Student: The target is a bacterial type II toxin-antitoxin system RelE/ParE family toxin.

Target sequence: MRIFKTKWFAREASSHGISDDELYQAIQSALQGKVVDLGGGVYKKRLNKNRDRAIILTKSAGYWFYTFLYAKQDMANINHRELMGFRELAKHYANLSEEKTTVLVKSKELVEIYDDSKK

Starting nanobody sequence: QVQLVESGGGMVQPGGSLRLSCAASGFTFDDYAMSWVRRAPGKGPEWVSTIIQDGGFKSYADSVKGRFTISRDNAKNTLYLQMNSLKPEDTALYYCARGSDPYDFYDVAHWGQGTQVTVSS

The predicted pose of the binder on its target:
Amino acid sequence: MRIFKTKWFAREASSHGISDDELYQAIQSALQGKVVDLGGGVYKKRLNKNRDRAIILTKSAGYWFYTFLYAKQDMANINHRELMGFRELAKHYANLSEEKTTVLVKSKELVEIYDDSKK
Amino acid sequence: QVQLVESGGGMVQPGGSLRLSCAASGFTFDDYAMSWVRRAPGKGPEWVSTIIQDGGFKSYADSVKGRFTISRDNAKNTLYLQMNSLKPEDTALYYCARGSDPYDFYDVAHWGQGTQVTVSS
Repeated sequence: MRIFKTKWFAREASSHGISDDELYQAIQSALQGKVVDLGGGVYKKRLNKNRDRAIILTKSAGYWFYTFLYAKQDMANINHRELMGFRELAKHYANLSEEKTTVLVKSKELVEIYDDSKK
Repeated sequence: QVQLVESGGGMVQPGGSLRLSCAASGFTFDDYAMSWVRRAPGKGPEWVSTIIQDGGFKSYADSVKGRFTISRDNAKNTLYLQMNSLKPEDTALYYCARGSDPYDFYDVAHWGQGTQVTVSS
């Protein structure tokens, strides 16, 4: 299983005090169904003791991409046009080759999240 | 301070081409998805196209698909719109736009003064 965050998401998560361990555990929780399925490979997950929301895109059950983070107090929900945009982005990530994914990680446009238990 | 300066507009005949540019400053350009929005005379703003940070995903309004191509050069902090097969209905003031958030594809929180595109016989 591979979990990624975008460069921007990484900075925002850090500024909100959200560790990579919390991000990893949130995907484990999502795999157990503790997530809002927005359709089209787009998920919404509660983070930071329910203060924040993450938009997570999936290629399959094996690939997860944290893309957008917002505070619950700043935004009730993403709107329909935003959701359509995220569904299009999810299709894009679903079509990435391993080579293209590696380029994005090497260029630091994506950051891979690791299970600390495997260190 | 966010600054967006559009250029490359002009008058062309139907079927012609133009390339718009947008110079960005005052923010980390490659952190944000960028958009083009246009405003025809007497009408409200219309979203045209969005490109994500690395250029790997592009989205277009149905009215411009196949004719317009969005691109970006992150080293030059510049956004582009290549417009081909222009029609009179493409006549508008074209704005380079950025949302409040990096992935807010359709929100227009910042924009420039625009560049005029006029398509007429």

Tutor: All the structures and binding effects we discuss are predicted by computation, and none is measured in a laboratory.

Student: Numbering each chain sequentially, the first step is Tyr106→Met in the binder's CDR3 loop. The tyrosine rests against the target's Arg81 and Gly85. What happens?

Tutor: The predicted effect is negative, so we keep the starting design. The methionine cannot be placed reliably, which leaves the reason uncertain, though the broad ring may be missed.

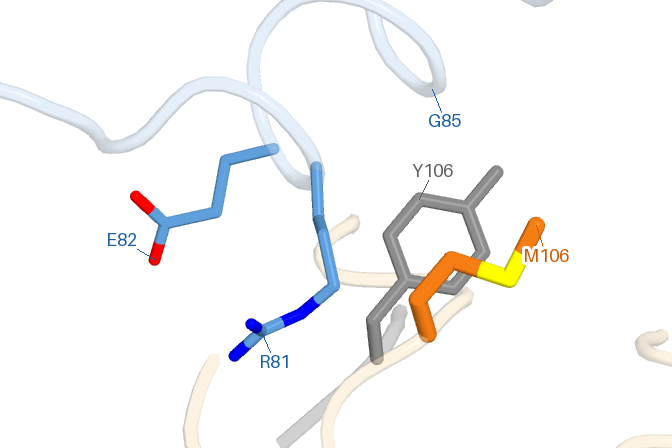
Tyr106→Met near target Arg81, Glu82 and Gly85, with the old side chain gray, the new one orange and target residues blue. Dashes in these pictures mark polar contacts in a single prediction; the text counts only contacts that most of the models share.

Student: Also in CDR3, Asp101 touches the target's Phe68. What does Asp101→Arg do?

Tutor: It is predicted to improve binding, and this becomes the best design so far. Arginine keeps the Phe68 contact, reaches the target's Met75 and forms a salt bridge with its Glu82. Replacing a negative charge with a partner for that glutamate probably helps.

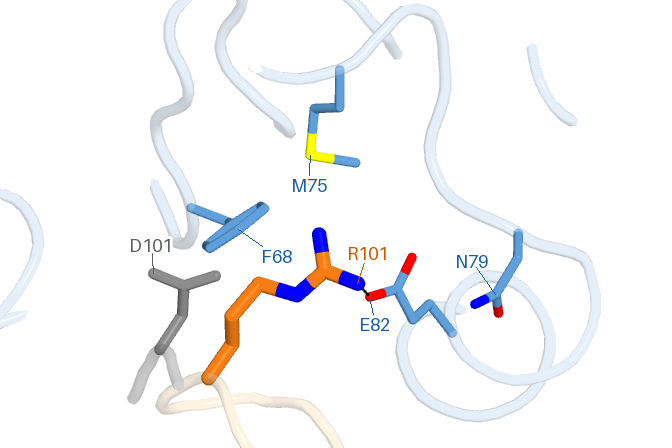
Asp101→Arg with target Phe68, Met75, Asn79 and Glu82.

Student: In CDR2, Gly56 makes a backbone hydrogen bond to the target's His92. How about Gly56→Ser?

Tutor: The predicted effect is positive, and Ser56 is carried forward. The backbone bond stays, while serine adds its own hydrogen bond to His92 and touches the target's Leu104. The binder's Pro102 also meets target Phe68. A small polar side chain seems to make use of space that glycine leaves empty.

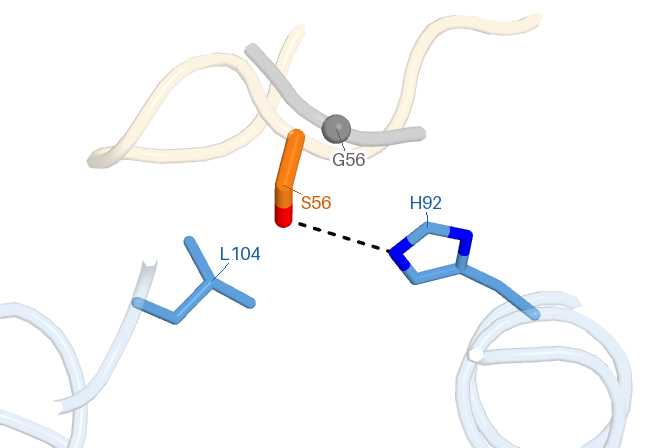
Gly56→Ser beside target His92 and Leu104.

Student: Tyr103 in CDR3 hydrogen-bonds to the target's Thr6 and sits among its Thr67, Phe68, Phe86 and Leu89. What comes of Tyr103→Phe?

Tutor: Predicted binding is about the same, so tyrosine stays. Phenylalanine lies against the target's Trp8, Thr67, Phe68 and Phe86. The hydrogen bond is gone, and neither this ring nor the binder's Ile52 now touches Leu89. The hydroxyl appears dispensable as long as the large ring remains.

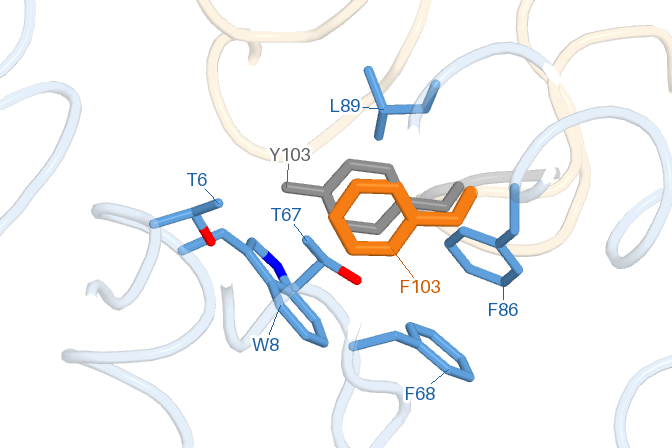
Tyr103→Phe among target Thr6, Trp8, Thr67, Phe68, Phe86 and Leu89.

Student: Its neighbor Asp104 lies close to the target's Glu82, another negative charge. What about Asp104→Ser?

Tutor: The predicted effect is neutral, and aspartate is retained. Serine only grazes Glu82. Removing a like charge might be expected to help, but perhaps the repulsion is mild, or the aspartate offers something that offsets it.

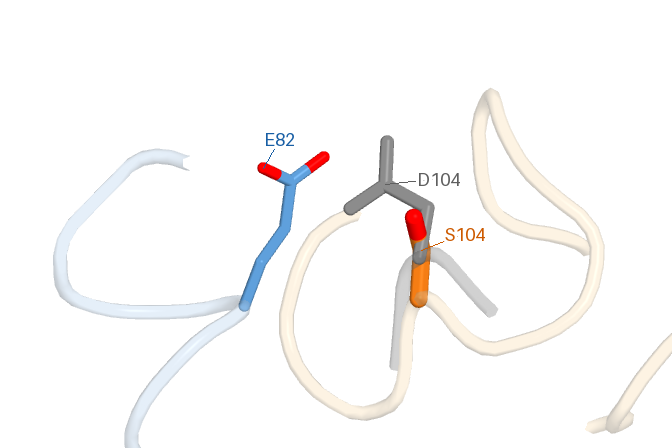
Asp104→Ser next to target Glu82.

Student: The binder's Arg101 now leans on the target's Phe68 and Glu82, with a salt bridge to the latter. How does Arg101→His compare?

Tutor: Histidine is predicted to improve binding and joins the best design so far. It touches both residues, with a hydrogen bond to Glu82 in place of the salt bridge, while the binder's Pro102 loses Phe68. A compact ring may fit here better than a long, flexible chain, though the contacts alone do not settle why.

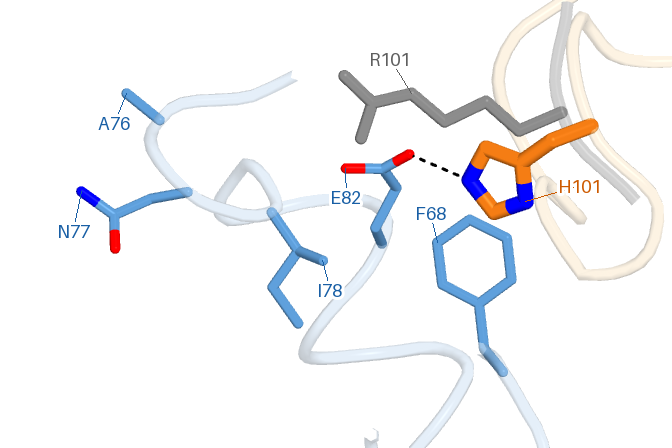
Arg101→His with target Phe68, Ala76, Asn77, Ile78 and Glu82.

Student: Phe105 in CDR3 sits over Gly85 on a target helix. What is the result of Phe105→Leu?

Tutor: The predicted effect is strongly positive, so Leu105 is kept. Leucine touches both Gly85 and the target's Leu89. Elsewhere, binder Ser56, Tyr103 and Tyr106 gain contact with target Leu104, Thr6 and Glu88 respectively, while binder Phe57 leaves Glu88 and Tyr103 leaves Leu89. The smaller, branched side chain may let the whole loop settle more comfortably against the helix.

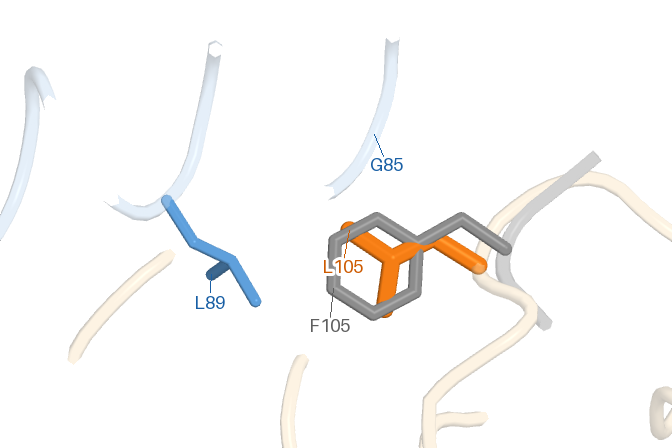
Phe105→Leu beside target Gly85 and Leu89.

Student: The binder's His101 contacts the target's Phe68 and hydrogen-bonds to its Glu82. What follows from His101→Gly?

Tutor: It is predicted to impair binding greatly, and histidine stays. Glycine has no stable contact with the target. The binder's Tyr103 trades target Thr6 and Trp8 for Leu89, its Pro102 picks up Phe68, and its Asp104 loses a salt bridge that it has by now with target Arg81. Glycine probably both removes an anchor and loosens the loop.

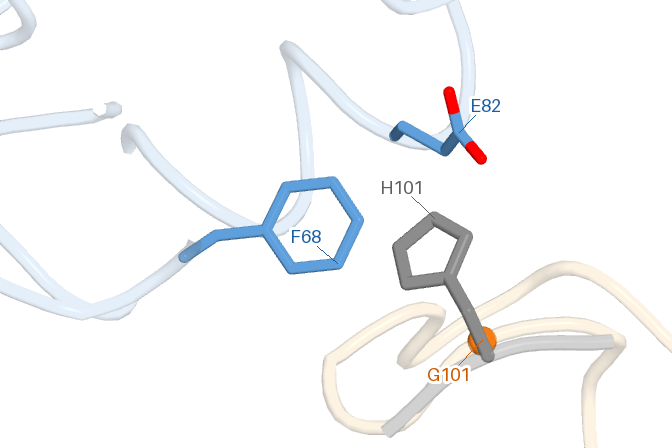
His101→Gly with target Phe68 and Glu82.

Student: Over in CDR1, Asp31 touches the target's Trp8 and forms a salt bridge with its Arg11. How does Asp31→Glu fare?

Tutor: Its predicted effect is negative, so Asp31 remains. Glutamate preserves both interactions and also lies against Arg11, so the contacts do not explain the result. Possibly the shorter side chain makes the same bridge while giving up less freedom of movement.

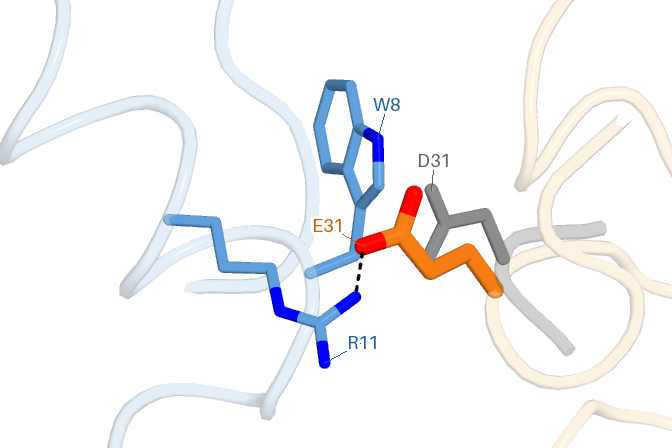
Asp31→Glu near target Trp8 and Arg11.

Student: The binder's Tyr106 now covers the target's Arg81, Gly85 and Glu88, and hydrogen-bonds to that glutamate. What about Tyr106→Gly?

Tutor: A large negative effect is predicted, and we keep tyrosine. Glycine hardly reaches Arg81. The binder also loses the Asp104 salt bridge to Arg81 and the Leu105 contact with target Leu89. Taken with the methionine result, this suggests that the ring both covers the helix and steadies its neighbors.

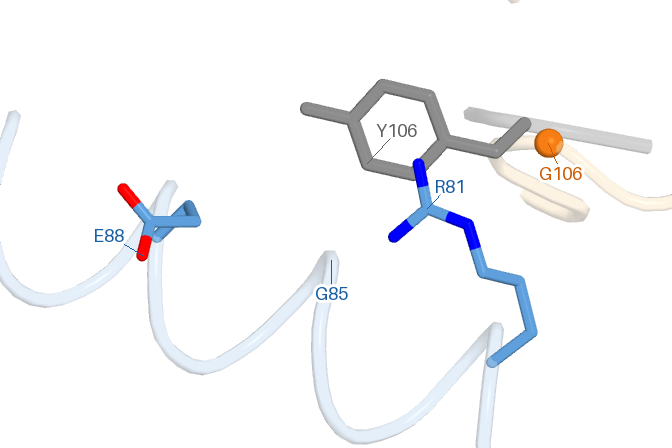
Tyr106→Gly alongside target Arg81, Gly85 and Glu88.

Student: The binder's Tyr103 currently hydrogen-bonds to the target's Thr6 and nestles among its Trp8, Thr67, Phe68 and Phe86. What does Tyr103→His give?

Tutor: This substitution is predicted to impair binding severely and is dropped. Histidine retains Phe68 and Phe86 but loses the others. It hydrogen-bonds to the target's Glu82 instead, and the binder's His101 loses its hold on that residue. Since phenylalanine is tolerated, the site likely prefers a larger, more hydrophobic ring, and the two histidines may compete for Glu82.

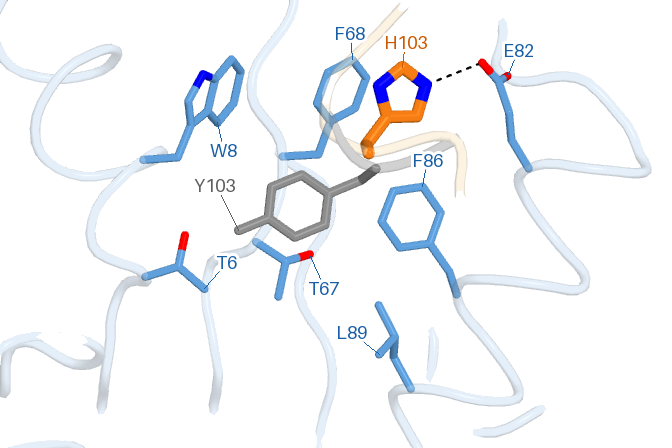
Tyr103→His among target Thr6, Trp8, Thr67, Phe68, Glu82 and Phe86.

Student: Pro102 in CDR3 rests on the target's Trp8. What happens with Pro102→Tyr?

Tutor: The predicted effect is strongly negative, so proline stays. There is no trustworthy placement for the tyrosine, making any explanation tentative. Proline restricts the backbone and may hold the loop in shape, or tyrosine may simply be too bulky.

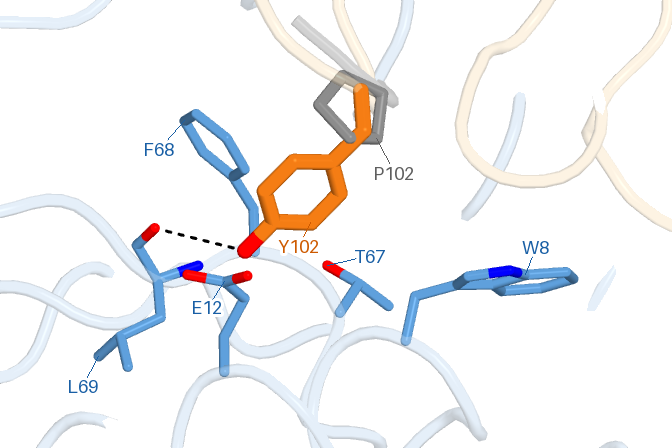
Pro102→Tyr with target Trp8, Glu12, Thr67, Phe68 and Leu69.

Student: Back at the binder's Asp31, which touches target Trp8 and pairs with Arg11, what does Asp31→Phe do?

Tutor: It is predicted to impair binding and is set aside. The ring contacts the target's Lys7, Trp8 and Arg11 but cannot form a salt bridge. The binder's Asp104 also loses its interactions with target Arg81 and Glu82. With glutamate falling short too, this positively charged patch seems to favor a side chain that is both short and acidic.

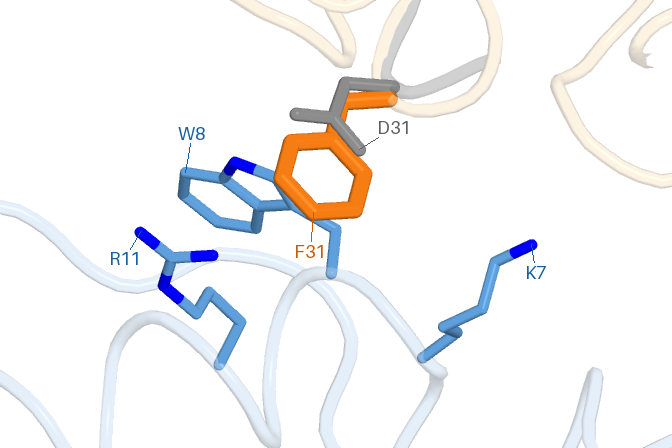
Asp31→Phe beside target Lys7, Trp8 and Arg11.

Student: The binder's Ser56 hydrogen-bonds to the target's His92 and touches its Leu104. How about Ser56→Ile?

Tutor: Here the predicted effect is negative, and serine is retained. Isoleucine meets the target's His92, Lys100 and Leu104, but without the hydrogen bond. Binder Phe57 regains target Glu88 and binder Asp54 is no longer close to the charge of target Glu109, yet binder Tyr103 loses target Trp8 and Phe68. The added bulk may shift the binder as well as costing a polar interaction.

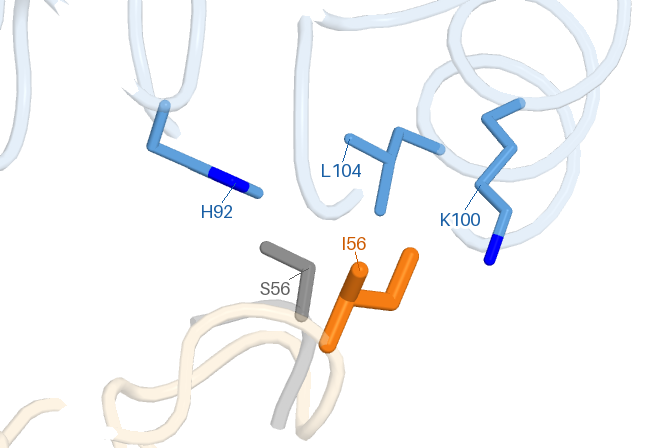
Ser56→Ile near target His92, Lys100 and Leu104.

Student: In the best design so far, Asp54 of CDR2 touches the target's Leu104 and its similarly charged Glu109. What comes of Asp54→Ser?

Tutor: Serine is predicted to impair binding sharply, so Asp54 stays. It still touches Glu109, without the like charge, but loses Leu104. Binder Phe57 gains target Glu88, while binder Tyr103 loses target Phe68. The lost contacts may matter, though they do not fully explain so large an effect.

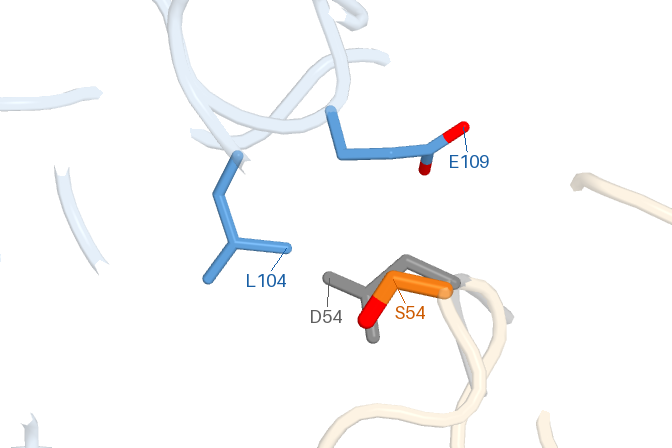
Asp54→Ser with target Leu104 and Glu109.

Student: And His101→Lys, where the binder's histidine lies against target Phe68 and hydrogen-bonds to Glu82?

Tutor: The predicted effect is negative, leaving histidine in place. Lysine touches the target's Phe68 and Met75 and forms a salt bridge with Glu82, much as arginine does. However, binder Tyr103 loses target Trp8, and binder Asp104 loses target Arg81 and Glu82. Both long, positive side chains rank below histidine, which suggests that shape counts for more here than a full charge.

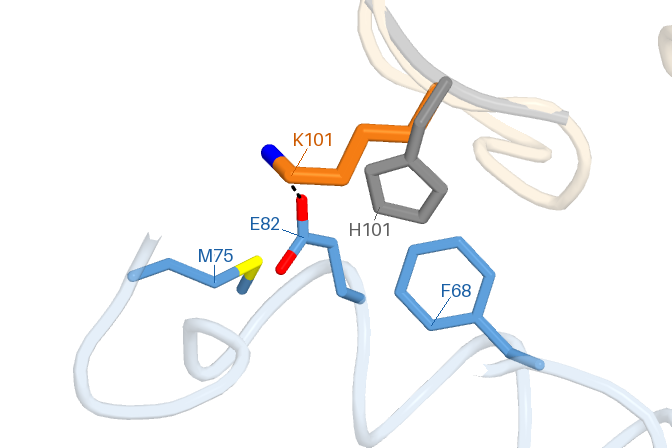
His101→Lys beside target Phe68, Met75 and Glu82.

Student: Ile52 in CDR2 makes a hydrophobic contact with the target's Leu89. How does Ile52→Tyr turn out?

Tutor: It is predicted to impair binding greatly and is not kept. Tyrosine still touches Leu89, and it contacts and hydrogen-bonds to the target's Tyr93. Meanwhile, binder Ser56 loses target Leu104 and binder Asp104 loses contact with target Glu82. Making room for the ring may disturb the surrounding fit.

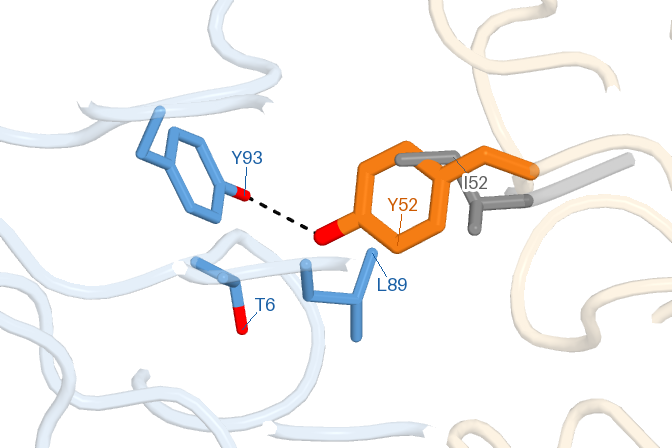
Ile52→Tyr with target Thr6, Leu89 and Tyr93.

Student: Which design is best overall?

Tutor: The one carrying Gly56→Ser/Asp101→His/Phe105→Leu. Together these substitutions are predicted to improve binding greatly over the start, and the interface is modelled with confidence.

Its sequence is: QVQLVESGGGMVQPGGSLRLSCAASGFTFDDYAMSWVRRAPGKGPEWVSTIIQDGSFKSYADSVKGRFTISRDNAKNTLYLQMNSLKPEDTALYYCARGSHPYDLYDVAHWGQGTQVTVSS

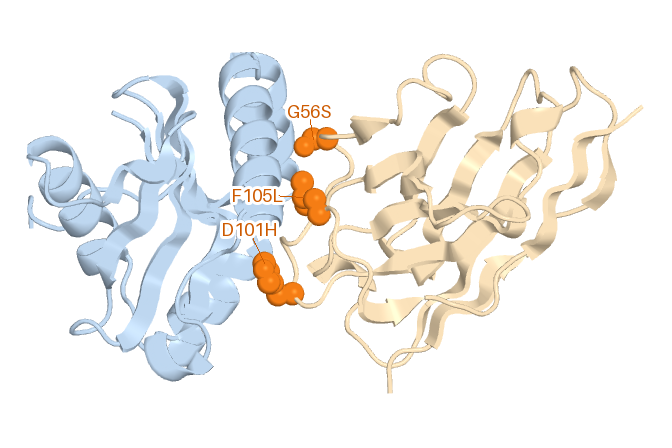
The whole final complex, with the target pale blue, the binder pale orange and the side chains that differ from the start as orange spheres.

Student: So what does this target want from a binder?

Tutor: The predictions favor a closely fitting CDR3. On the binder, that means histidine at 101 to meet target Phe68 and Glu82, proline at 102 against target Trp8, and tyrosine or phenylalanine at 103 among the target's aromatic residues. Along the target helix from Arg81 to Leu89, they favor leucine at binder position 105 and tyrosine at 106.

In the binder's other loops, they favor a short acid at 31 for target Arg11, a moderately sized hydrophobic residue at 52 for target Leu89, aspartate at 54 beside target Leu104, and a small hydrogen-bonding side chain at 56 for target His92.

They argue against glycine at binder positions 101 and 106, histidine at 103, and extra bulk at 31, 52, 56 or 102, even where it adds contacts. Nor do they favor removing an acid merely because it sits near another: serine brings no predicted gain at 104 and a large predicted loss at 54.